Designing a minibinder against a HigA family antidote protein

The target is an addiction module antidote protein of the HigA family, from the Terrabacteria group.

Target sequence: MRVPTNRRPPHPGRILRKYFLDNLGIDQQQLANGIGVEYKRINSIVNERRDISEDTALRLAKYFGNTPGFWLNLQSVYNLYKAEQKVREELDKIRTFTVSSCTSEQIESDRITNIDKGDSSILANSPRDD

Starting binder sequence: SEKERLIRQMKEIARLFRRLVDLSGDEIDTFLLIMADDFEVQVREAEEQGYSEATLRRDLRMMQRFAALRIRELQ

Predicted starting complex, target first:
Amino acid sequence: MRVPTNRRPPHPGRILRKYFLDNLGIDQQQLANGIGVEYKRINSIVNERRDISEDTALRLAKYFGNTPGFWLNLQSVYNLYKAEQKVREELDKIRTFTVSSCTSEQIESDRITNIDKGDSSILANSPRDD
Amino acid sequence: SEKERLIRQMKEIARLFRRLVDLSGDEIDTFLLIMADDFEVQVREAEEQGYSEATLRRDLRMMQRFAALRIRELQ
Repeated sequence: MRVPTNRRPPHPGRILRKYFLDNLGIDQQQLANGIGVEYKRINSIVNERRDISEDTALRLAKYFGNTPGFWLNLQSVYNLYKAEQKVREELDKIRTFTVSSCTSEQIESDRITNIDKGDSSILANSPRDD
Repeated sequence: SEKERLIRQMKEIARLFRRLVDLSGDEIDTFLLIMADDFEVQVREAEEQGYSEATLRRDLRMMQRFAALRIRELQ
């Protein structure tokens, strides 16, 4: 899942509250009972104080009939956004690996030879200019 | 069969929901993309797993409800 670049993703608890609980008419106690967890876990998630763990994602997916990946992807996108904000300046210093800028002719020749043999080539370090 | 009909309806809703997400224009909320992707996973699982008709109906109704909500949000 790519890190979103133009919008702050919502905490998964907001999605759970708005699009599942409120939309379906399910209160937090009903959900907690339905998935076999303490009320405090649900309340903490819905109030954006607690992450959705793998255990919770499995339980929510079973209860709602969607997939654990839905919940885990929501959590991952939120976490990645927060992490990106913290390390933005350091990320801007990292150059994306590319085919070597000084050996592009050499890599092109190797790529052609290797493709005829059915190999995939992983190419050497190259700086990426931003 | 009834299961096959339900799965076809799930496919139609998944396609509809993806189109509704695309209609969001330049400012697509990321969770909508995740939900659209998830609908497509749910369809694949319905095709591959031996879910009951009751499970398929429940899943279809959930997908329909989210699509209806998205339609209302776009209006």

All structures and outcomes here are computed predictions, not measurements, and real binding may differ.

Due to E27→D/D37→M/Q42→S/R65→H in the starting binder, the predicted interaction is severely undermined. H65 still rests against target L24 but lacks arginine's hydrogen bond to the backbone of target N23, and the short S42 loses glutamine's packing on target N66. D27 keeps the salt bridge to target R7, while M37 only grazes the target. The lost contacts may explain the drop, though no replacement is tested alone.

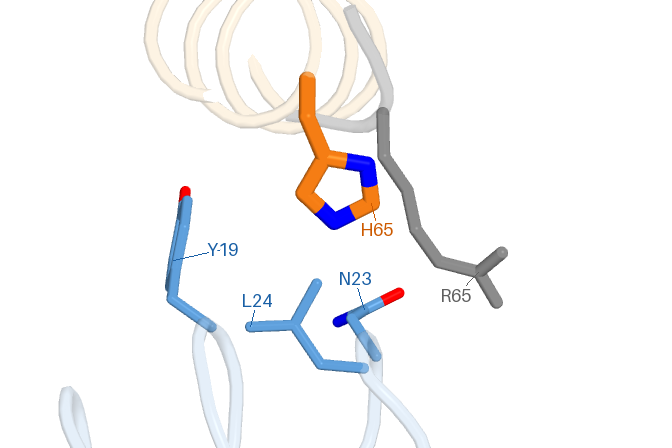
R65→H beside target Y19, N23 and L24, with the old side chain gray, the new one orange and target residues blue. Only one of the repeated predictions is pictured each time, with dashes for its possible hydrogen bonds; the description keeps to bonds found in a majority of the models.

The E27→R/R58→Y/M62→Q/L69→I mutant is compared with the starting design, still the current lead, and its predicted binding is far worse. It has no reliable placement on the target, so only the old contacts can guide us. Binder M62 lies against target L24 and F64, and binder L69 against target Y19. Polar glutamine may suit the first patch poorly, and branched isoleucine may fit the second less well.

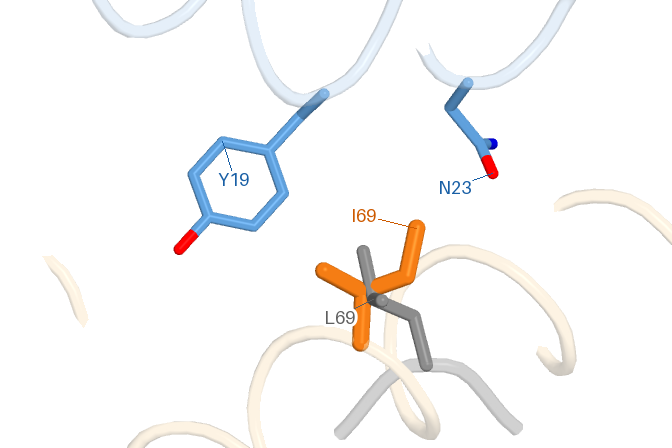
L69→I near target Y19 and N23.

The replacements D29→L/D38→Q/E45→S/E73→V are expected to make the binder far less sticky toward the target. No convincing complex emerges. In the current lead, D38 hydrogen bonds to target T67 and E73 to target Y19. Valine's side chain cannot make such a bond, and glutamine may reach too far to stand in for aspartate.

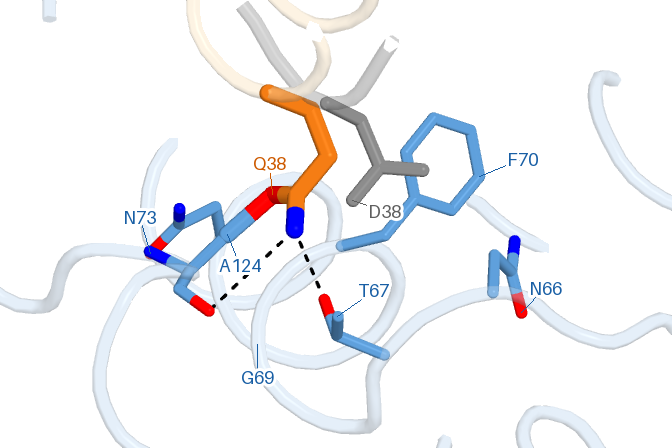
D38→Q among target N66, T67, F70 and N73.

Carrying I28→V/Q42→M/E48→Q/F66→L, the binder is predicted to bind better than the current lead. L66 covers target Y19 and F20 as phenylalanine did, and M42 keeps the contact with target N66. V28 brushes target P4 and R7, while Q48 has no steady partner. Elsewhere, binder F31 gains packing against target F70 and L74, although a few other contacts lapse. Perhaps the smaller leucine lets the helices settle differently, but the credit cannot be divided. All four replacements are carried forward.

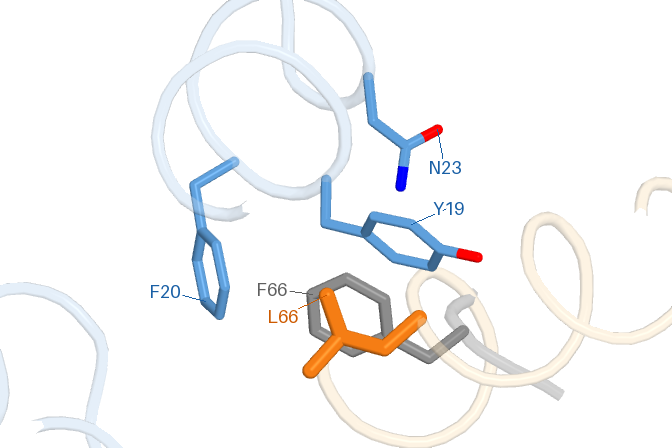
F66→L beside target Y19, F20 and N23.

Here E27→R/M62→L is examined, and modelled binding is enhanced. Loop position 27 gives up its salt bridge to target R7, so that pairing appears dispensable. In the third helix, L62 meets target F20, whereas methionine met target L24 and F64. A compact hydrophobic side chain may fit better here, although the contacts alone do not establish why the pair helps. This mutant becomes the current lead.

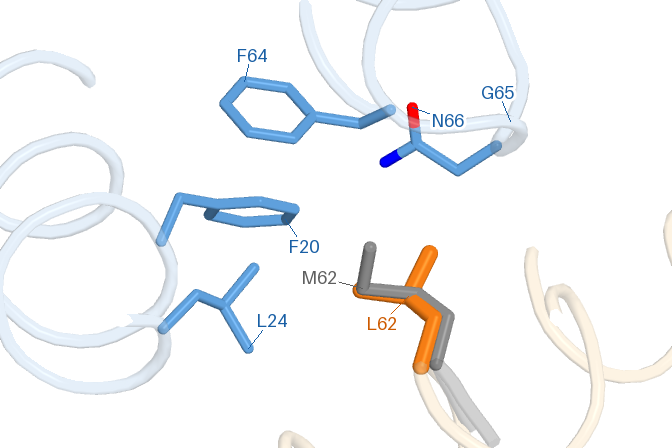
M62→L among target F20, L24 and F64.

Due to R27→K/D59→E/R65→Q/L66→R, the computed interaction is greatly weakened, and the binder finds no dependable position. The likeliest cause is binder R66, which brings a charge to where leucine lay against the rings of target Y19 and F20. Replacing binder R65 also puts its hydrogen bonds to target N23 at risk. Binder positions 27 and 59 had only glancing contacts.

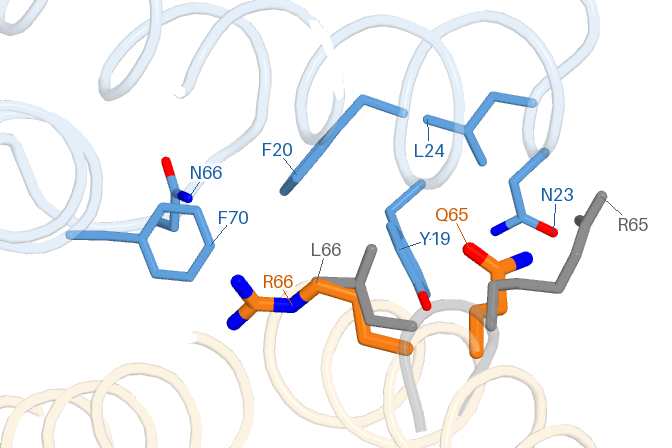
L66→R/R65→Q near target Y19, F20, N23 and L24.

Set against the current lead, the V41→M/E45→D/D59→N/R65→M mutant is judged about equivalent in predicted binding. M41 sits on target T67 as valine did, and D45 and N59 are marginal. M65 loses one hydrogen bond to target N23 but keeps the one made by its own backbone, and it packs against target N23 and L24. A long, flexible side chain therefore seems able to serve here without a charge. These replacements are not kept.

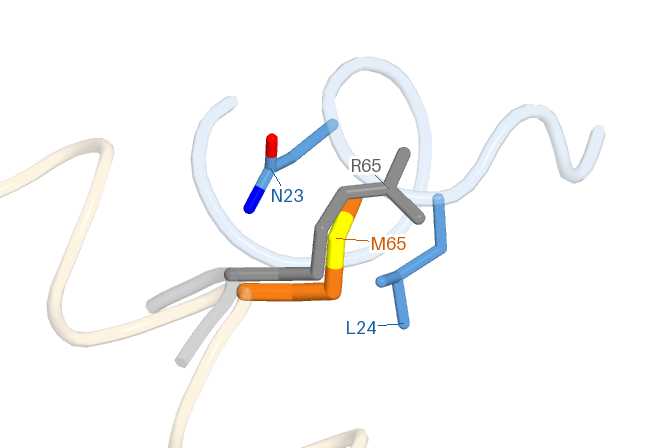
R65→M beside target N23 and L24.

In the prediction, M35→F/R65→F renders the binder much less sticky, with no well-defined complex. In the current lead, M35 only skims target F70, while R65 engages target N23 and L24. Both flexible side chains become rigid rings, which may crowd the interface or disturb the binder's own helix packing.

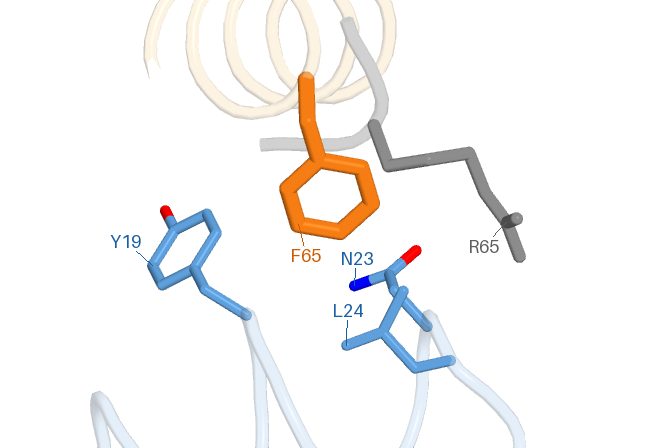
R65→F near target Y19, N23 and L24.

Carrying F31→Y/D38→N/E45→A/R65→P, the binder is expected to bind far worse than the current lead. Its placement is uncertain, and there are several suspects. Binder F31 nestles among target I15, Y19, F70 and L74, where an added hydroxyl could be costly to bury. N38 removes the charge from the partner of target T67. Proline at binder position 65 lacks a backbone amide hydrogen and may distort the third helix.

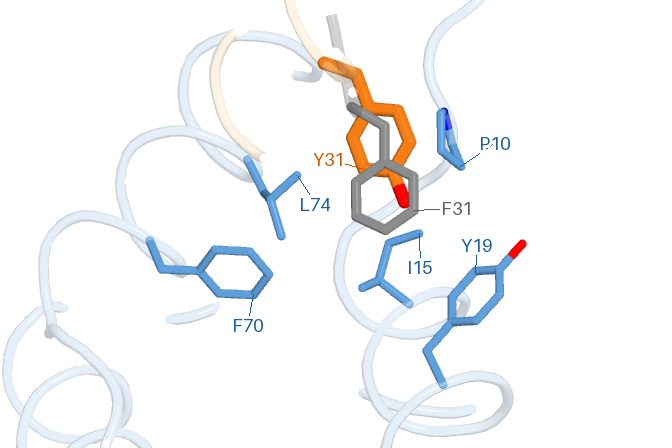
F31→Y among target I15, Y19, F70 and L74.

Next comes R65→I/E73→W, and predicted binding is sharply diminished. No trustworthy arrangement of the two chains is found. Binder E73 had formed a salt bridge with target K18 and a hydrogen bond with target Y19, a combination that bulky, neutral tryptophan cannot reproduce. Isoleucine may also be too short and stiff to follow arginine's path across target N23 and L24.

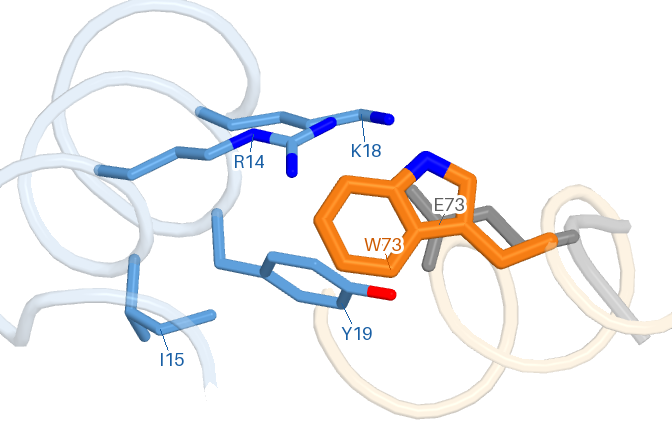
E73→W near target K18 and Y19, with the mutant laid onto the earlier design's pose.

Due to F31→H/M35→R/L66→I/L69→G, the modelled interaction is badly undermined, leaving no credible binding mode. H31 and R35 bring polarity and charge toward the hydrophobic surface around target F70. G69 removes a side chain that lay against target K18, Y19 and N23, and glycine also tends to destabilize helices. The effect of the milder L66→I cannot be separated from these.

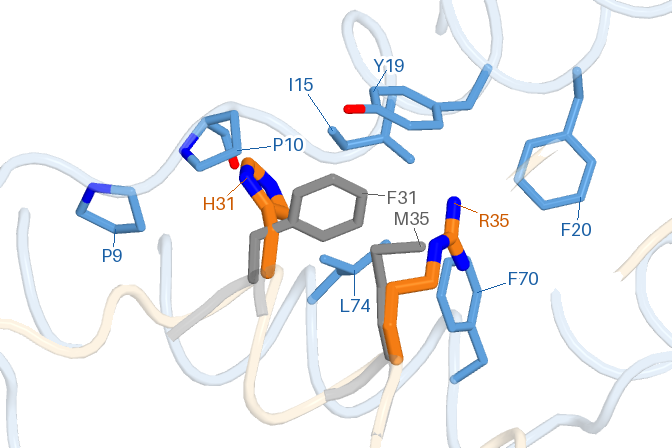
F31→H/M35→R near target I15, Y19, F20 and F70, with the mutant superimposed on the earlier design's pose.

The R27→K/L62→Y/L66→Y/E73→F mutant is weighed against the current lead, and its computed binding is far worse. New hydrogen bonds do form: the K27 backbone to target R7, Y62 to target N66, and Y66 to the backbone of target Y19. However, Y62 leaves target F20, and F73 retains only packing on target Y19, losing both the hydrogen bond to it and the salt bridge to target K18. Binder F31 also loses target L74. The new bonds apparently fail to repay these losses.

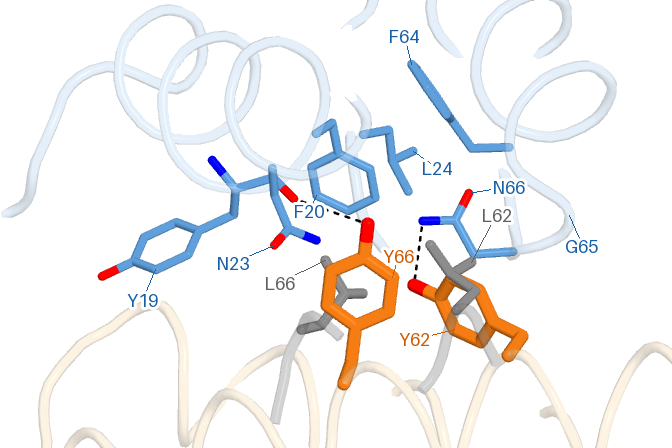
L62→Y/L66→Y among target Y19, F20 and N66.

Together, T30→A/L62→M make the binder less sticky in the prediction. A30 keeps threonine's contact with target V77 but loses target P4. M62 touches target L24 and F64 as well as leucine's partner, target F20. Reaching more residues thus does not guarantee a better design, and either replacement could be responsible.

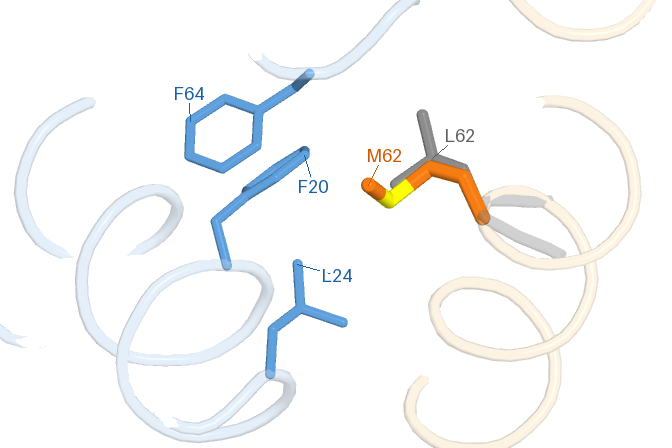
L62→M beside target F20, L24 and F64, with the old binder laid onto the new pose.

With R27→Q/F31→K/D38→M/R70→L, the binder is predicted to bind much worse than the current lead and cannot be placed with confidence. K31 substitutes a charge for the ring that sat among target I15, Y19, F70 and L74. M38 cannot supply aspartate's hydrogen bond to target T67. Either might be enough, and replacing binder R70 may further disturb packing on target Y19.

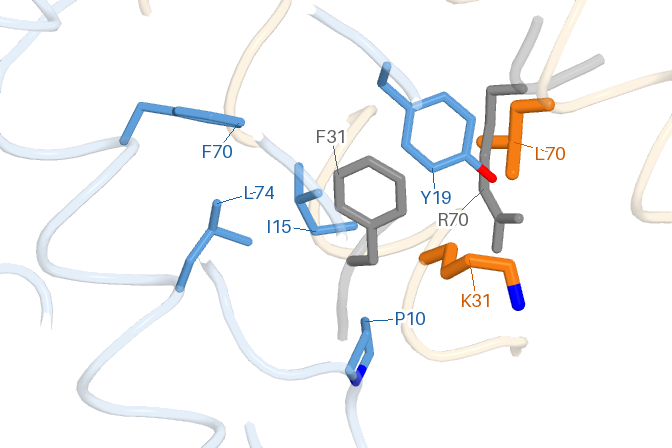
F31→K/R70→L near target I15, Y19, F70 and L74.

When I34→W/M35→W/D38→Y/L62→R is examined, expected binding is greatly diminished, and no clear complex results. Binder I34 had fitted against target F70, N73, L74 and V77, with binder D38 a helical turn away. Three large rings on this face plausibly hold the second helix off the target, while R62 puts a charge where leucine met target F20.

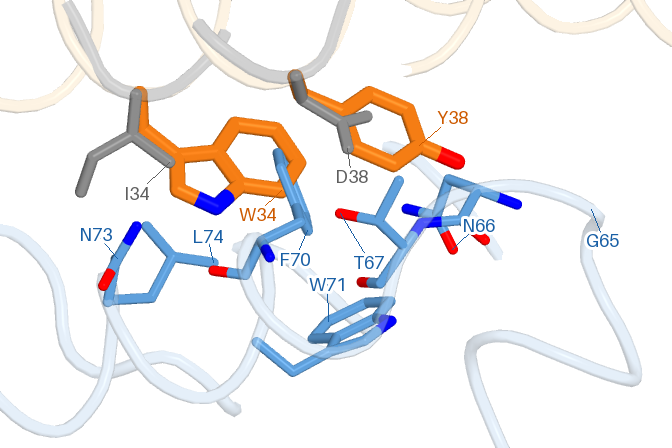
I34→W/D38→Y near target T67, F70, N73 and L74, with the mutant overlaid on the earlier design's pose.

With T30→A/M42→K, the predicted interaction is essentially undisturbed. A30 again loses target P4 and keeps target V77. K42 trades packing on target N66 for a hydrogen bond to the backbone of target G65, and binder L62 gains target F64. This points to L62→M as the cause of the earlier decline with T30→A, unless K42 is offsetting a cost of alanine. The current lead stays.

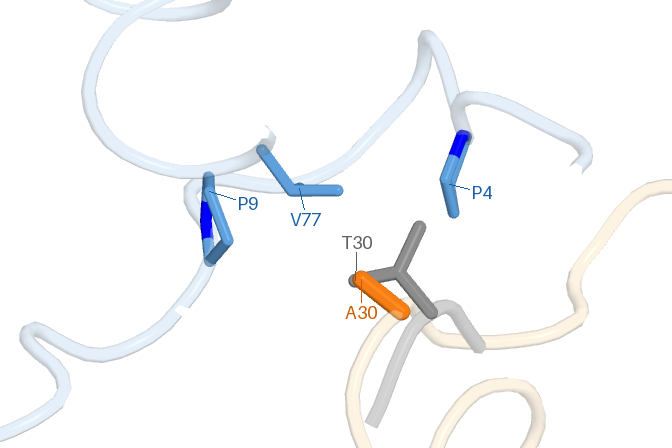
T30→A near target P4, P9 and V77.

The best design overall carries E27→R/I28→V/Q42→M/E48→Q/M62→L/F66→L. It is predicted to bind far better than the start, with a confidently modelled interface.

Final binder sequence: SEKERLIRQMKEIARLFRRLVDLSGDRVDTFLLIMADDFEVMVREAEQQGYSEATLRRDLRLMQRLAALRIRELQ

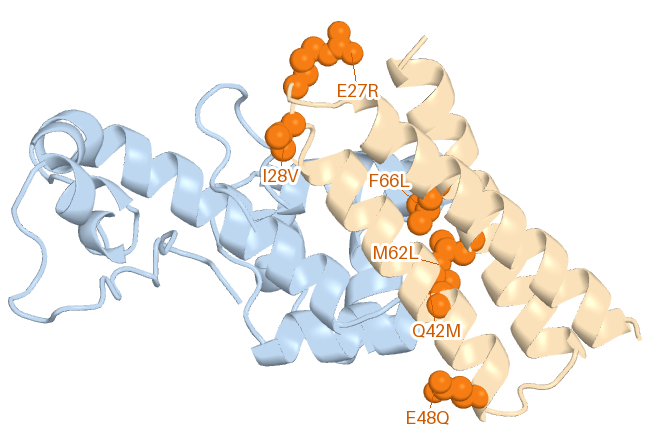
The whole final complex, with the target pale blue, the binder pale orange and side chains that differ from the start as orange spheres.

The predictions favor a hydrophobic face built from the binder's second and third helices, although grouped replacements make each positional preference an inference. On the second helix, they favor phenylalanine at 31 against target I15, Y19, F70 and L74, and isoleucine at 34 against the target helix bearing F70 to V77. On the third, they favor leucines at 62, 66 and 69 around target Y19 and F20.

Polar contacts border this face. The favored designs keep aspartate at binder position 38 for target T67, glutamate at 73 for target K18 and Y19, and a long, flexible arginine or methionine at 65 for target N23 and L24. Binder positions 27, 30, 41 and 42 appear more tolerant. The predictions disfavor designs that put charged or polar groups at 31, 62 or 66, add large rings at 34, 35 or 38, remove the acids at 38 or 73, or place proline or glycine in the third helix.